The binder covers a surface of helices and strands on a NIPSNAP domain-containing protein from Actinomycetes, where charged side chains mix with aromatic and aliphatic ones. The binder is an antibody Fv. Every structure and outcome here is a computational prediction, and nothing has been measured in an assay.

Target sequence: MIHELREYRALPGRAEDLHRRFADDTLALFAEFGLQVEGFWHEAGNRARIVYLLAFPDLEAADAHWARFQADPRWRALKARTESDGPLISEIRSTFLITPAYARS

Starting design: VH: QVQLVQSGAEVKKPGSSVKVSCKASGGSFSAYVYSWVRQAPGQGLEYLGYIDPYDGKTNYNEKFKGRVTITADKSTSTAYMELSSLRSEDTAVYYCARARLDFEIDIIFIDVWGQGTMVTVSS VL: DVVMTQSPLSLPVTLGQPASISCRSSQSLVKRNPNMVLNWFQQRPGQSPRRLIYKTYLRSSGVPDRFSGSGSGTDFTLKISRVEAEDVGVYYCMQSEQFPPTFGQGTKLEIK

Structure prediction before any mutation:
Amino acid sequence: MIHELREYRALPGRAEDLHRRFADDTLALFAEFGLQVEGFWHEAGNRARIVYLLAFPDLEAADAHWARFQADPRWRALKARTESDGPLISEIRSTFLITPAYARS
Amino acid sequence: QVQLVQSGAEVKKPGSSVKVSCKASGGSFSAYVYSWVRQAPGQGLEYLGYIDPYDGKTNYNEKFKGRVTITADKSTSTAYMELSSLRSEDTAVYYCARARLDFEIDIIFIDVWGQGTMVTVSS
Amino acid sequence: DVVMTQSPLSLPVTLGQPASISCRSSQSLVKRNPNMVLNWFQQRPGQSPRRLIYKTYLRSSGVPDRFSGSGSGTDFTLKISRVEAEDVGVYYCMQSEQFPPTFGQGTKLEIK
């Protein structure tokens, strides 16, 4: 089991568009493609900072699931439509995390 | 298992054009972008550009803009690269490479390479 | 374009000993995510390149764990903990933070 922490910063004035895309469409697609969300948050007092945690069996699975999602025609159409007036996101950080032995339950 | 099989070696005269093919098998063709990278004899690697077969969108290294054309045929799962106005310094092995873009910021991740196609430009 | 500078360009190594290859970018690769943009490829003699490491430290499927990648910003490293005979070849780093992707000059690894 490996986790991926993703941290997004929305462009000025685009935070609500980004939240709407996640809420209305993206999270459902994530579930369909095996992008298992274990937590989804925004920074307290700052809706422009979104943080979420994914779980995968291993790194190979993570790569395969992301590739399938990124190639899906519904996602590609959605991204094109929602970003027709420019990008939503100024910054993304992705960090893969491994549970050390002492922290396993 | 994904494979990229390229067309055979070519010998060309200066000023002519070459078109190299790259047939993909073992995966969804439109799920990925297809890049072209060249390697002159004894030299390093140089990126030419890519095509996204999903919508036909291309992006070219400015060094080759105006001389390179990258196309894709979804029905045959084949990408093509055409380089025109050939010069002797265009002599190289031309690789196709499968890649994906990061879905939100267009970062290119090459994962599979073709066997390469030698293009020799000589007078 | 971002210039990638590899060091050393020639790396003779005794079998079973460690090896380290450095890659430096002319610009910081931290604007988006420093861990997403740096890749390492191996080109064995007479073969096409193959991906070893992507996103700075992730090993591709089938790559032995003696290979590891690290770094951020402008400075990145590929390490081989114990060099094997099959590791002979040329190693290239590639950045994809800014289009076009650009490669280092290559590091030729040879067994002494």
């Amino acid at each position: 089991m490996i986790h991926e922490l993703r941290e997004y910063r929305a462009l000025p004035g685009r935070a609500e568009d980004l939240h709407r895309r996640f809420a209305d469409d993206t999270l459902a697609l994530f579930a369909e493609f095996g992008l298992q969300v274990e937590g989804f948050w925004h920074e307290a007092g700052n809706r422009a900072r979104i943080v979420y945690l994914l779980a995968f069996p291993d790194l190979e699975a993570a790569d395969a699931h992301w590739a399938r999602f990124q190639a899906d025609p519904r996602w590609r159409a959605l991204k094109a439509r929602t970003e027709s007036d420019g990008p939503l996101i100024s910054e993304i950080r992705s960090t893969f995390l491994i549970t050390p032995a002492y922290a396993r339950s | 298992q994904v494979q990229l099989v390229q067309s055979g070696a070519e010998v060309k005269k200066p000023g002519s054009s070459v078109k190299v093919s790259c047939k993909a098998s073992g995966g969804s063709f439109s799920a990925y972008v297809y890049s072209w990278v060249r390697q002159a004899p004894g030299q390093g690697l140089e990126y030419l550009g890519y095509i996204d077969p999903y919508d036909g969108k291309t992006n070219y290294n400015e060094k080759f803009k105006g001389r390179v054309t990258i196309t894709a045929d979804k029905s045959t799962s084949t990408a093509y690269m055409e380089l025109s106005s050939l010069r002797s310094e265009d002599t190289a092995v031309y690789y196709c490479a499968r890649a994906r873009l990061d879905f939100e910021i267009d970062i290119i991740f090459i994962d599979v390479w073709g066997q390469g196609t030698m293009v020799t430009v000589s007078s | 374009d971002v210039v990638m500078t590899q060091s050393p360009l020639s790396l003779p190594v005794t079998l079973g000993q460690p090896a380290s290859i450095s890659c430096r970018s002319s610009q910081s690769l931290v604007k988006r995510n420093p861990n997403m943009v740096l890749n390492w490829f191996q080109q064995r003699p007479g073969q096409s390149p193959r991906r070893l490491i992507y996103k700075t430290y992730l090993r591709s499927s089938g790559v032995p764990d003696r290979f590891s990648g690290s770094g951020s910003g402008t400075d990145f490293t590929l390490k081989i903990s114990r060099v094997e005979a099959e590791d002979v070849g040329v190693y290239y780093c590639m950045q994809s933070e800014q289009f076009p992707p650009t490669f280092g000059q290559g590091t030729k690894l040879e067994i002494k």

Numbering runs sequentially along each chain and follows no antibody scheme. Heavy-chain and light-chain residues belong to the binder. Each variant is made from and compared with the working design, the best so far.

## Variant 1

What follows from heavy-chain Tyr54→Asp + heavy-chain Ile105→Tyr + light-chain Tyr57→Arg?

Prediction: The calculation has no clear preference, so the starting design stays. Heavy-chain Asp54 keeps the packing against target Arg76 and adds a salt bridge, while heavy-chain Tyr105 still rests on target Ile92. Light-chain position 57 loses a faint contact with target Phe96.

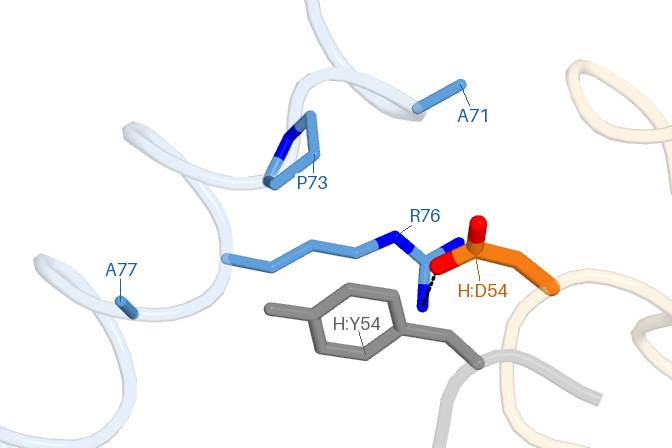
Heavy-chain Tyr54→Asp near target Pro73 and Arg76, with the old side chain gray, the new one orange and target residues blue. In every panel, a dashed line is a polar contact in that particular model; a bond that most other predictions lack is treated as absent in the text.

## Variant 2

How does heavy-chain Asp102→Glu + light-chain Met36→Tyr fare?

Prediction: It is neither favored nor disfavored, and is not kept. The longer glutamate turns a marginal contact with target Arg6 into a salt bridge. The tyrosine hydrogen-bonds to that arginine and still lies against target Ser94. Heavy-chain Glu104 loses its salt bridge to target Arg21, which may offset these gains.

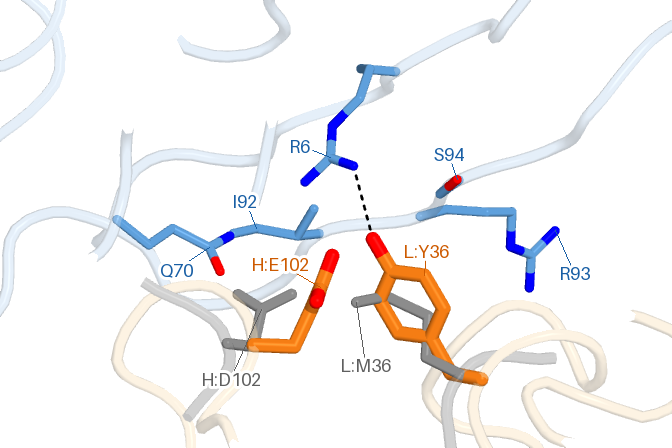
Heavy-chain Asp102→Glu + light-chain Met36→Tyr, with target Arg6 and Ser94.

## Variant 3

What about light-chain Arg32→Lys + Pro34→Gly + Ser61→Gly?

Prediction: The variant comes out level, and the working design stands. Light-chain positions 32 and 61 remain peripheral, while removing the proline loosens packing against target Arg93. Light-chain Tyr54 stops packing against target Asp63, and light-chain Lys55 approaches the like charge of target Arg6. The contacts do not explain why this is tolerated.

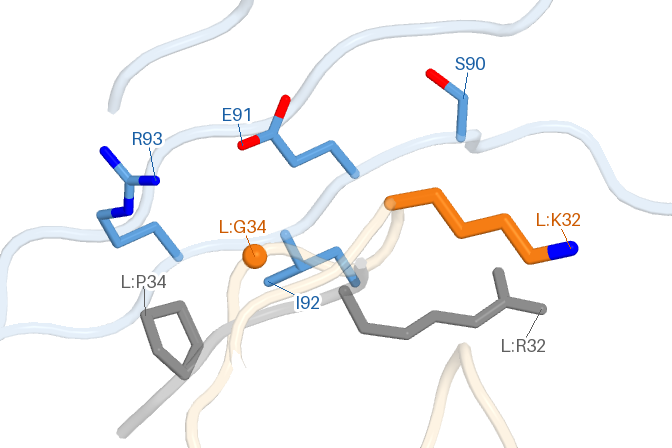
Light-chain Arg32→Lys + Pro34→Gly beside target Ser90 through Arg93, with the old binder overlaid on the new pose.

## Variant 4

Where does heavy-chain Ala31→Val + Ile105→Phe lead?

Prediction: This pair is favored by the calculation and enters the working design. Alanine meets only target Ala71, whereas branched valine also covers Ala67 and Arg68 on that helical surface. Phenylalanine, like isoleucine, sits against target Ile92. The pose shifts, changing packing elsewhere and giving up salt bridges to target Asp63 and Arg21. Valine's broader contact may be the reason, but neither change is tested alone.

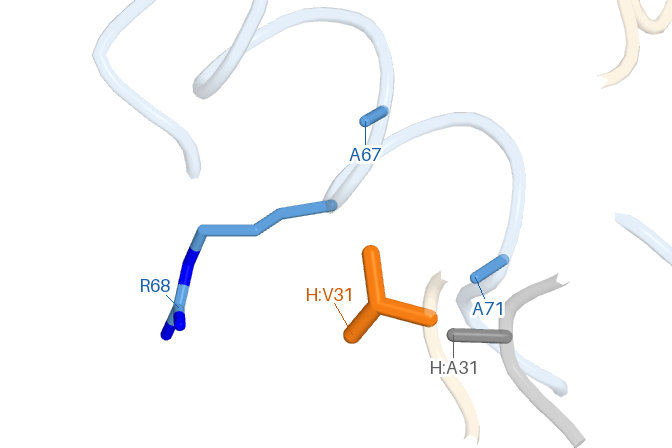
Heavy-chain Ala31→Val, with target Ala67, Arg68 and Ala71.

## Variant 5

What does heavy-chain Glu104→Thr do?

Prediction: The calculation is indifferent, and glutamate stays. In this pose glutamate lies against target Lys79 but near the like charge of target Glu83. Neutral threonine meets target Ile92 instead, apparently an even trade.

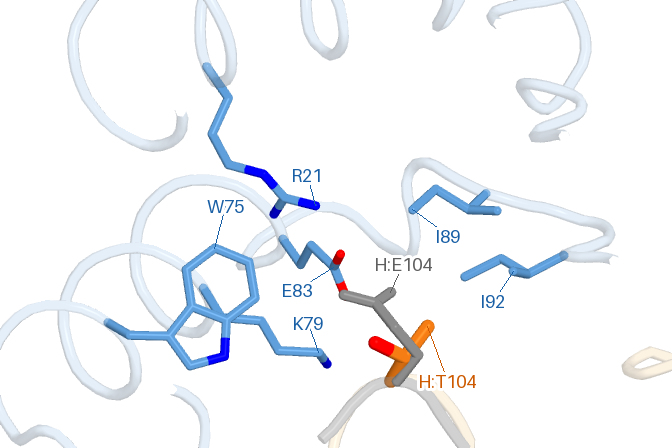
Heavy-chain Glu104→Thr, with target Lys79, Glu83 and Ile92.

## Variant 6

How does heavy-chain Asp102→Tyr + light-chain Arg59→Met compare?

Prediction: The calculation disfavors it, so it is dropped. Aspartate only grazes target Gln70, while tyrosine hydrogen-bonds to target Arg6. Light-chain position 59 stays marginal. Other binder residues lose packing against target Trp66, Lys79 and Leu59, perhaps because the bulky ring disturbs the fit.

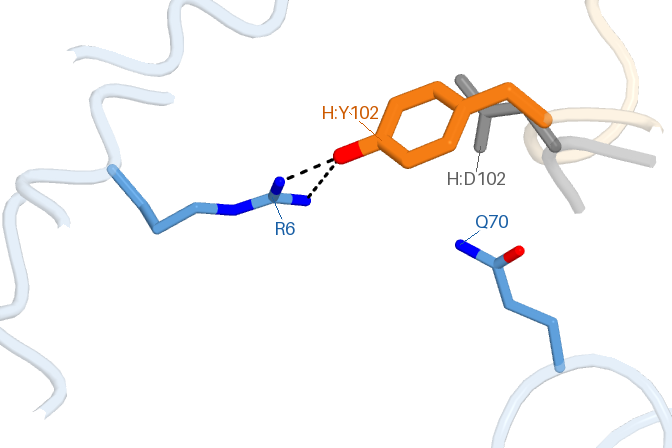
Heavy-chain Asp102→Tyr, with target Arg6 and Gln70.

## Variant 7

What comes of heavy-chain Phe105→Asn + light-chain Pro34→Arg?

Prediction: The result is roughly a tie, and neither change is kept. Asparagine gives up phenylalanine's packing against target Ile92. Arginine keeps proline's contact with target Arg93 and adds a salt bridge to target Glu91 and a backbone hydrogen bond to target Ile92. The polar gains may balance the hydrophobic loss.

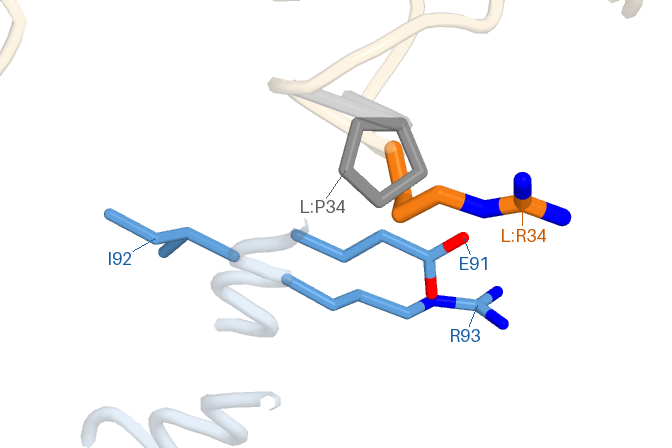
Light-chain Pro34→Arg, with target Glu91, Ile92 and Arg93.

## Variant 8

What happens with heavy-chain Phe105→Ile + light-chain Asn33→Ala?

Prediction: No preference emerges, leaving the working design in place. Both heavy-chain side chains pack against target Ile92, which light-chain position 33 merely brushes either way. Elsewhere, salt bridges form to target Asp63 and Arg6 as packing against target Arg68 and Lys79 is lost. Tolerance of this reversal hints that valine matters more in variant 4.

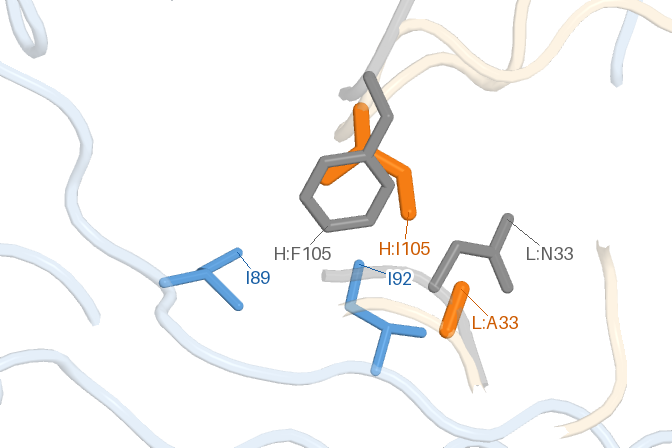
Heavy-chain Phe105→Ile + light-chain Asn33→Ala, with target Ile92.

## Variant 9

How does light-chain Tyr54→Val fare?

Prediction: It is disfavored by the calculation, and tyrosine stays. This framework tyrosine lies against target Leu59 and Asp63 and hydrogen-bonds to the latter. Valine, shorter and without a hydroxyl, hardly reaches target Leu59. That loss probably contributes, even though heavy-chain Arg100 gains a salt bridge to target Asp63.

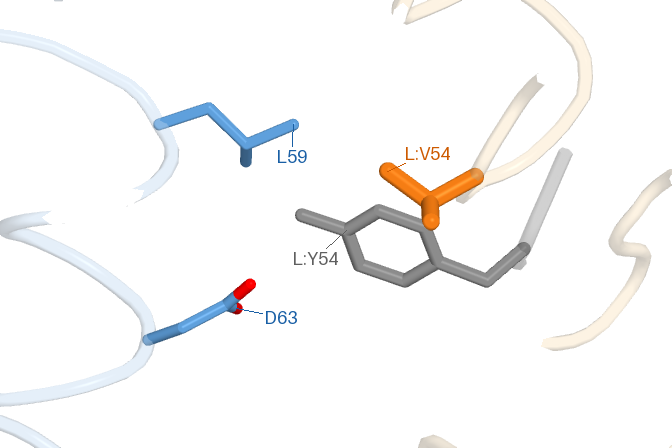
Light-chain Tyr54→Val, with target Leu59 and Asp63.

## Variant 10

What follows from heavy-chain Tyr32→Leu + light-chain Ser61→Tyr?

Prediction: The pair is disfavored and set aside. Leucine largely loses the ring's contact with target Ala67, and neighboring contacts with target Trp66, Arg68 and Gln70 are lost too. The new light-chain tyrosine packs against target Glu60, which serine only skims, but this seemingly fails to compensate.

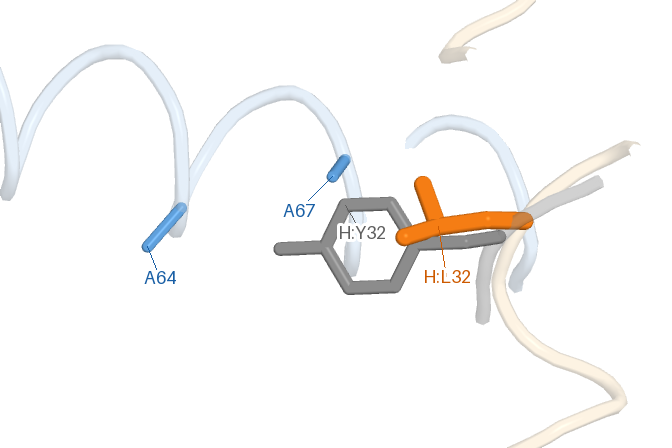
Heavy-chain Tyr32→Leu, with target Ala64 and Ala67.

## Variant 11

What does heavy-chain Phe103→Pro do?

Prediction: The calculation favors it, making this the working design. Phenylalanine, in the third heavy-chain binding loop, lies against target Trp75 and Lys79. Proline nestles among target Trp66, Phe69, Gln70 and Trp75. Heavy-chain Arg100, Asp102 and Glu104 gain salt bridges to target Asp63, Arg6 and Arg21, respectively, although the first loses its Trp66 packing and Gln70 hydrogen bond on the target. The compact, rigid ring plausibly fits the aromatic patch while positioning its charged neighbors.

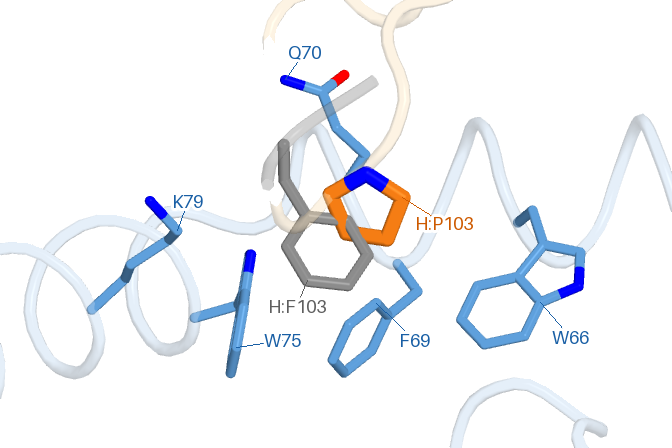
Heavy-chain Phe103→Pro, with target Trp66, Phe69, Gln70 and Trp75.

## Variant 12

What about light-chain Asn33→Ala alone?

Prediction: It is neither favored nor disfavored, and is not adopted here. Both side chains only graze target Ile92, suggesting that the amide contributes little. Heavy-chain Glu104 gains packing against target Tyr8, while light-chain Met36 loses it against target Ile92.

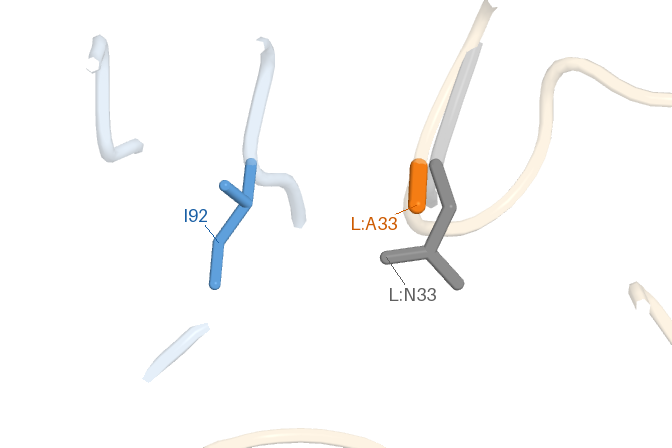
Light-chain Asn33→Ala, with target Ile92.

## Variant 13

How does heavy-chain Tyr54→Asp + light-chain Asn33→Phe compare?

Prediction: Disfavored by the calculation, it is discarded. Aspartate trades tyrosine's packing against target Pro73 and Arg76 for a salt bridge to that arginine. Phenylalanine, like asparagine, scarcely meets target Ile92. Lost packing may matter, but variant 1 tolerates the same aspartate, so the phenylalanine or the altered setting could be responsible.

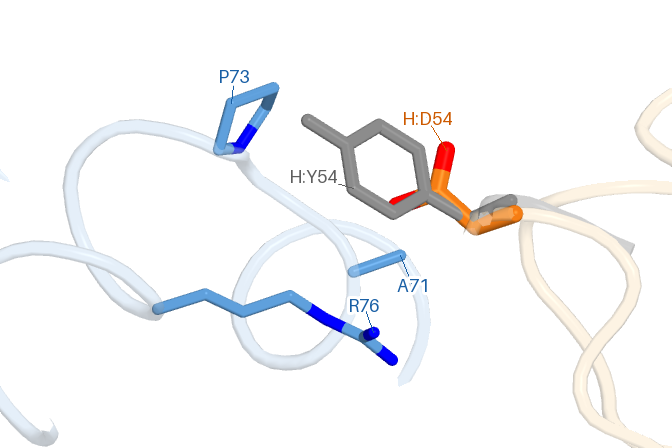
Heavy-chain Tyr54→Asp, with target Ala71, Pro73 and Arg76.

## Variant 14

Where does light-chain Arg32→Tyr + Tyr54→Phe lead?

Prediction: The calculation disfavors the pair, and the working design stands. Light-chain position 32 loses its backbone hydrogen bond to target Ile92. Phenylalanine lacks the hydroxyl that bonds to target Asp63 and rests on target Leu59 instead. Light-chain Pro34 also loses packing against target Arg93. Either change could be responsible, though variant 9 likewise points to the hydroxyl.

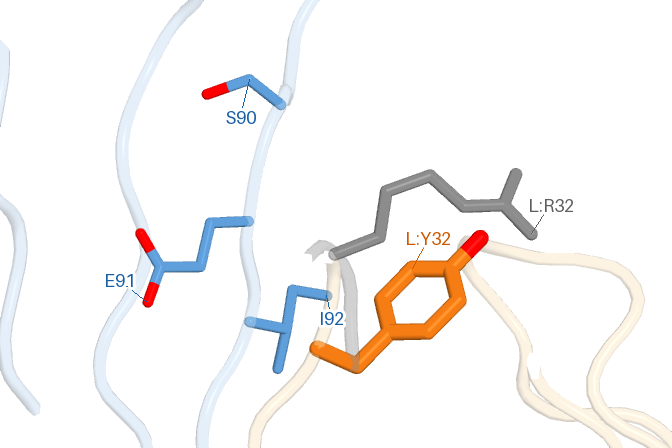
Light-chain Arg32→Tyr, with target Ser90, Glu91 and Ile92.

## Variant 15

What comes of heavy-chain Leu101→Thr + light-chain Met36→Ser?

Prediction: This variant is disfavored and goes no further. Threonine hydrogen-bonds to target Gln70, which leucine only brushes. Small serine, however, loses methionine's packing against target Ile92 and Ser94, and light-chain Lys55 loses its salt bridge to target Glu4. These losses on the strands likely outweigh the new bond.

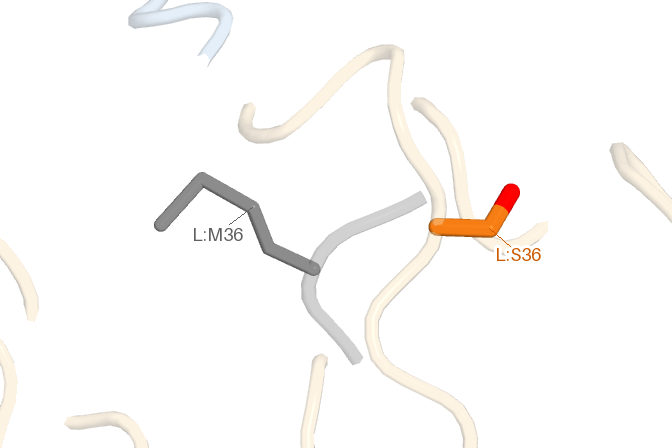
Light-chain Met36→Ser, with the old binder overlaid on the new pose and no target residue close enough to draw.

## Variant 16

What happens with heavy-chain Asp102→Glu + light-chain Val30→Asp + light-chain Asn33→Ala?

Prediction: The combination is favored by the calculation and carried forward. Glutamate preserves the salt bridge to target Arg6. Light-chain Asp30 just reaches target Glu91, where valine has no lasting contact, and light-chain position 33 stays marginal. Heavy-chain Glu104 and Phe105 gain packing against target Tyr8 and Glu91, respectively. The longer acid may let that loop settle, but it brings no advantage in variant 2, and no single change can take the credit.

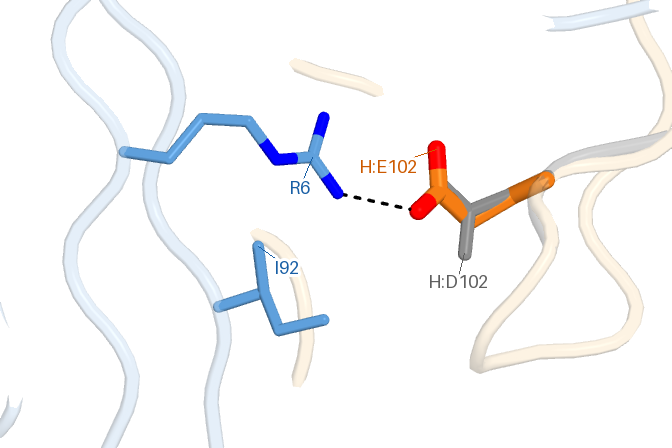
Heavy-chain Asp102→Glu, with target Arg6 and Ile92.

## What this target wants

Variant 16 is the best design overall, favored by the calculation over the start by a large margin. It carries heavy-chain Ala31→Val + Asp102→Glu + Phe103→Pro + Ile105→Phe and light-chain Val30→Asp + Asn33→Ala, and its interface is predicted with confidence.

Final design: VH: QVQLVQSGAEVKKPGSSVKVSCKASGGSFSVYVYSWVRQAPGQGLEYLGYIDPYDGKTNYNEKFKGRVTITADKSTSTAYMELSSLRSEDTAVYYCARARLEPEFDIIFIDVWGQGTMVTVSS VL: DVVMTQSPLSLPVTLGQPASISCRSSQSLDKRAPNMVLNWFQQRPGQSPRRLIYKTYLRSSGVPDRFSGSGSGTDFTLKISRVEAEDVGVYYCMQSEQFPPTFGQGTKLEIK

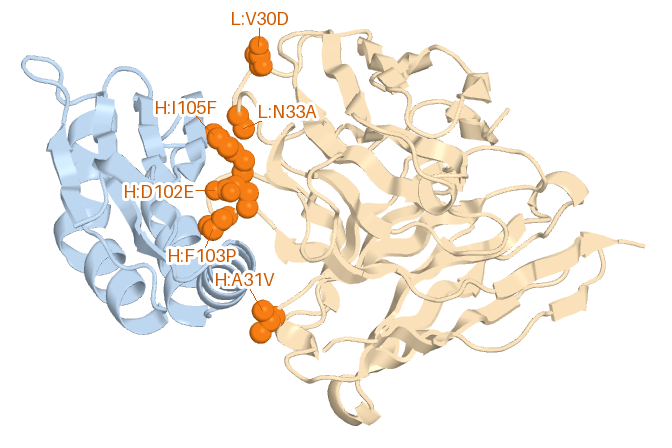
The whole final complex, with the target pale blue, the binder pale orange and side chains that differ from the start as orange spheres.

The predictions favor compact proline at heavy-chain position 103, against target Trp66, Phe69 and Trp75. Complementary charges surround it: heavy-chain Arg100 faces target Asp63, Glu102 faces target Arg6, and Glu104 faces target Arg21. Heavy-chain Phe105 covers target Ile89 and Ile92, although positions 104 and 105 both tolerate substitutes before the proline is present.

Along the helices, the favored design packs heavy-chain Val31 and Tyr32 around target Ala67, and sets heavy-chain Asp52, Tyr54 and Asp55 around target Arg76. The predictions favor tyrosine at light-chain position 54, probably for its hydrogen bond to target Asp63. On the strands, they support a side chain large enough to reach target Ser94 at light-chain position 36, and keeping the backbone bond between light-chain Arg32 and target Ile92.

The clearest change to avoid is shrinking light-chain Tyr54 to valine. Variants that shrink heavy-chain Tyr32 or light-chain Met36, or put tyrosine at heavy-chain position 102, are also disfavored, though each includes a second change. An added salt bridge or hydrogen bond does not reliably improve predicted binding, especially when packing is lost in exchange.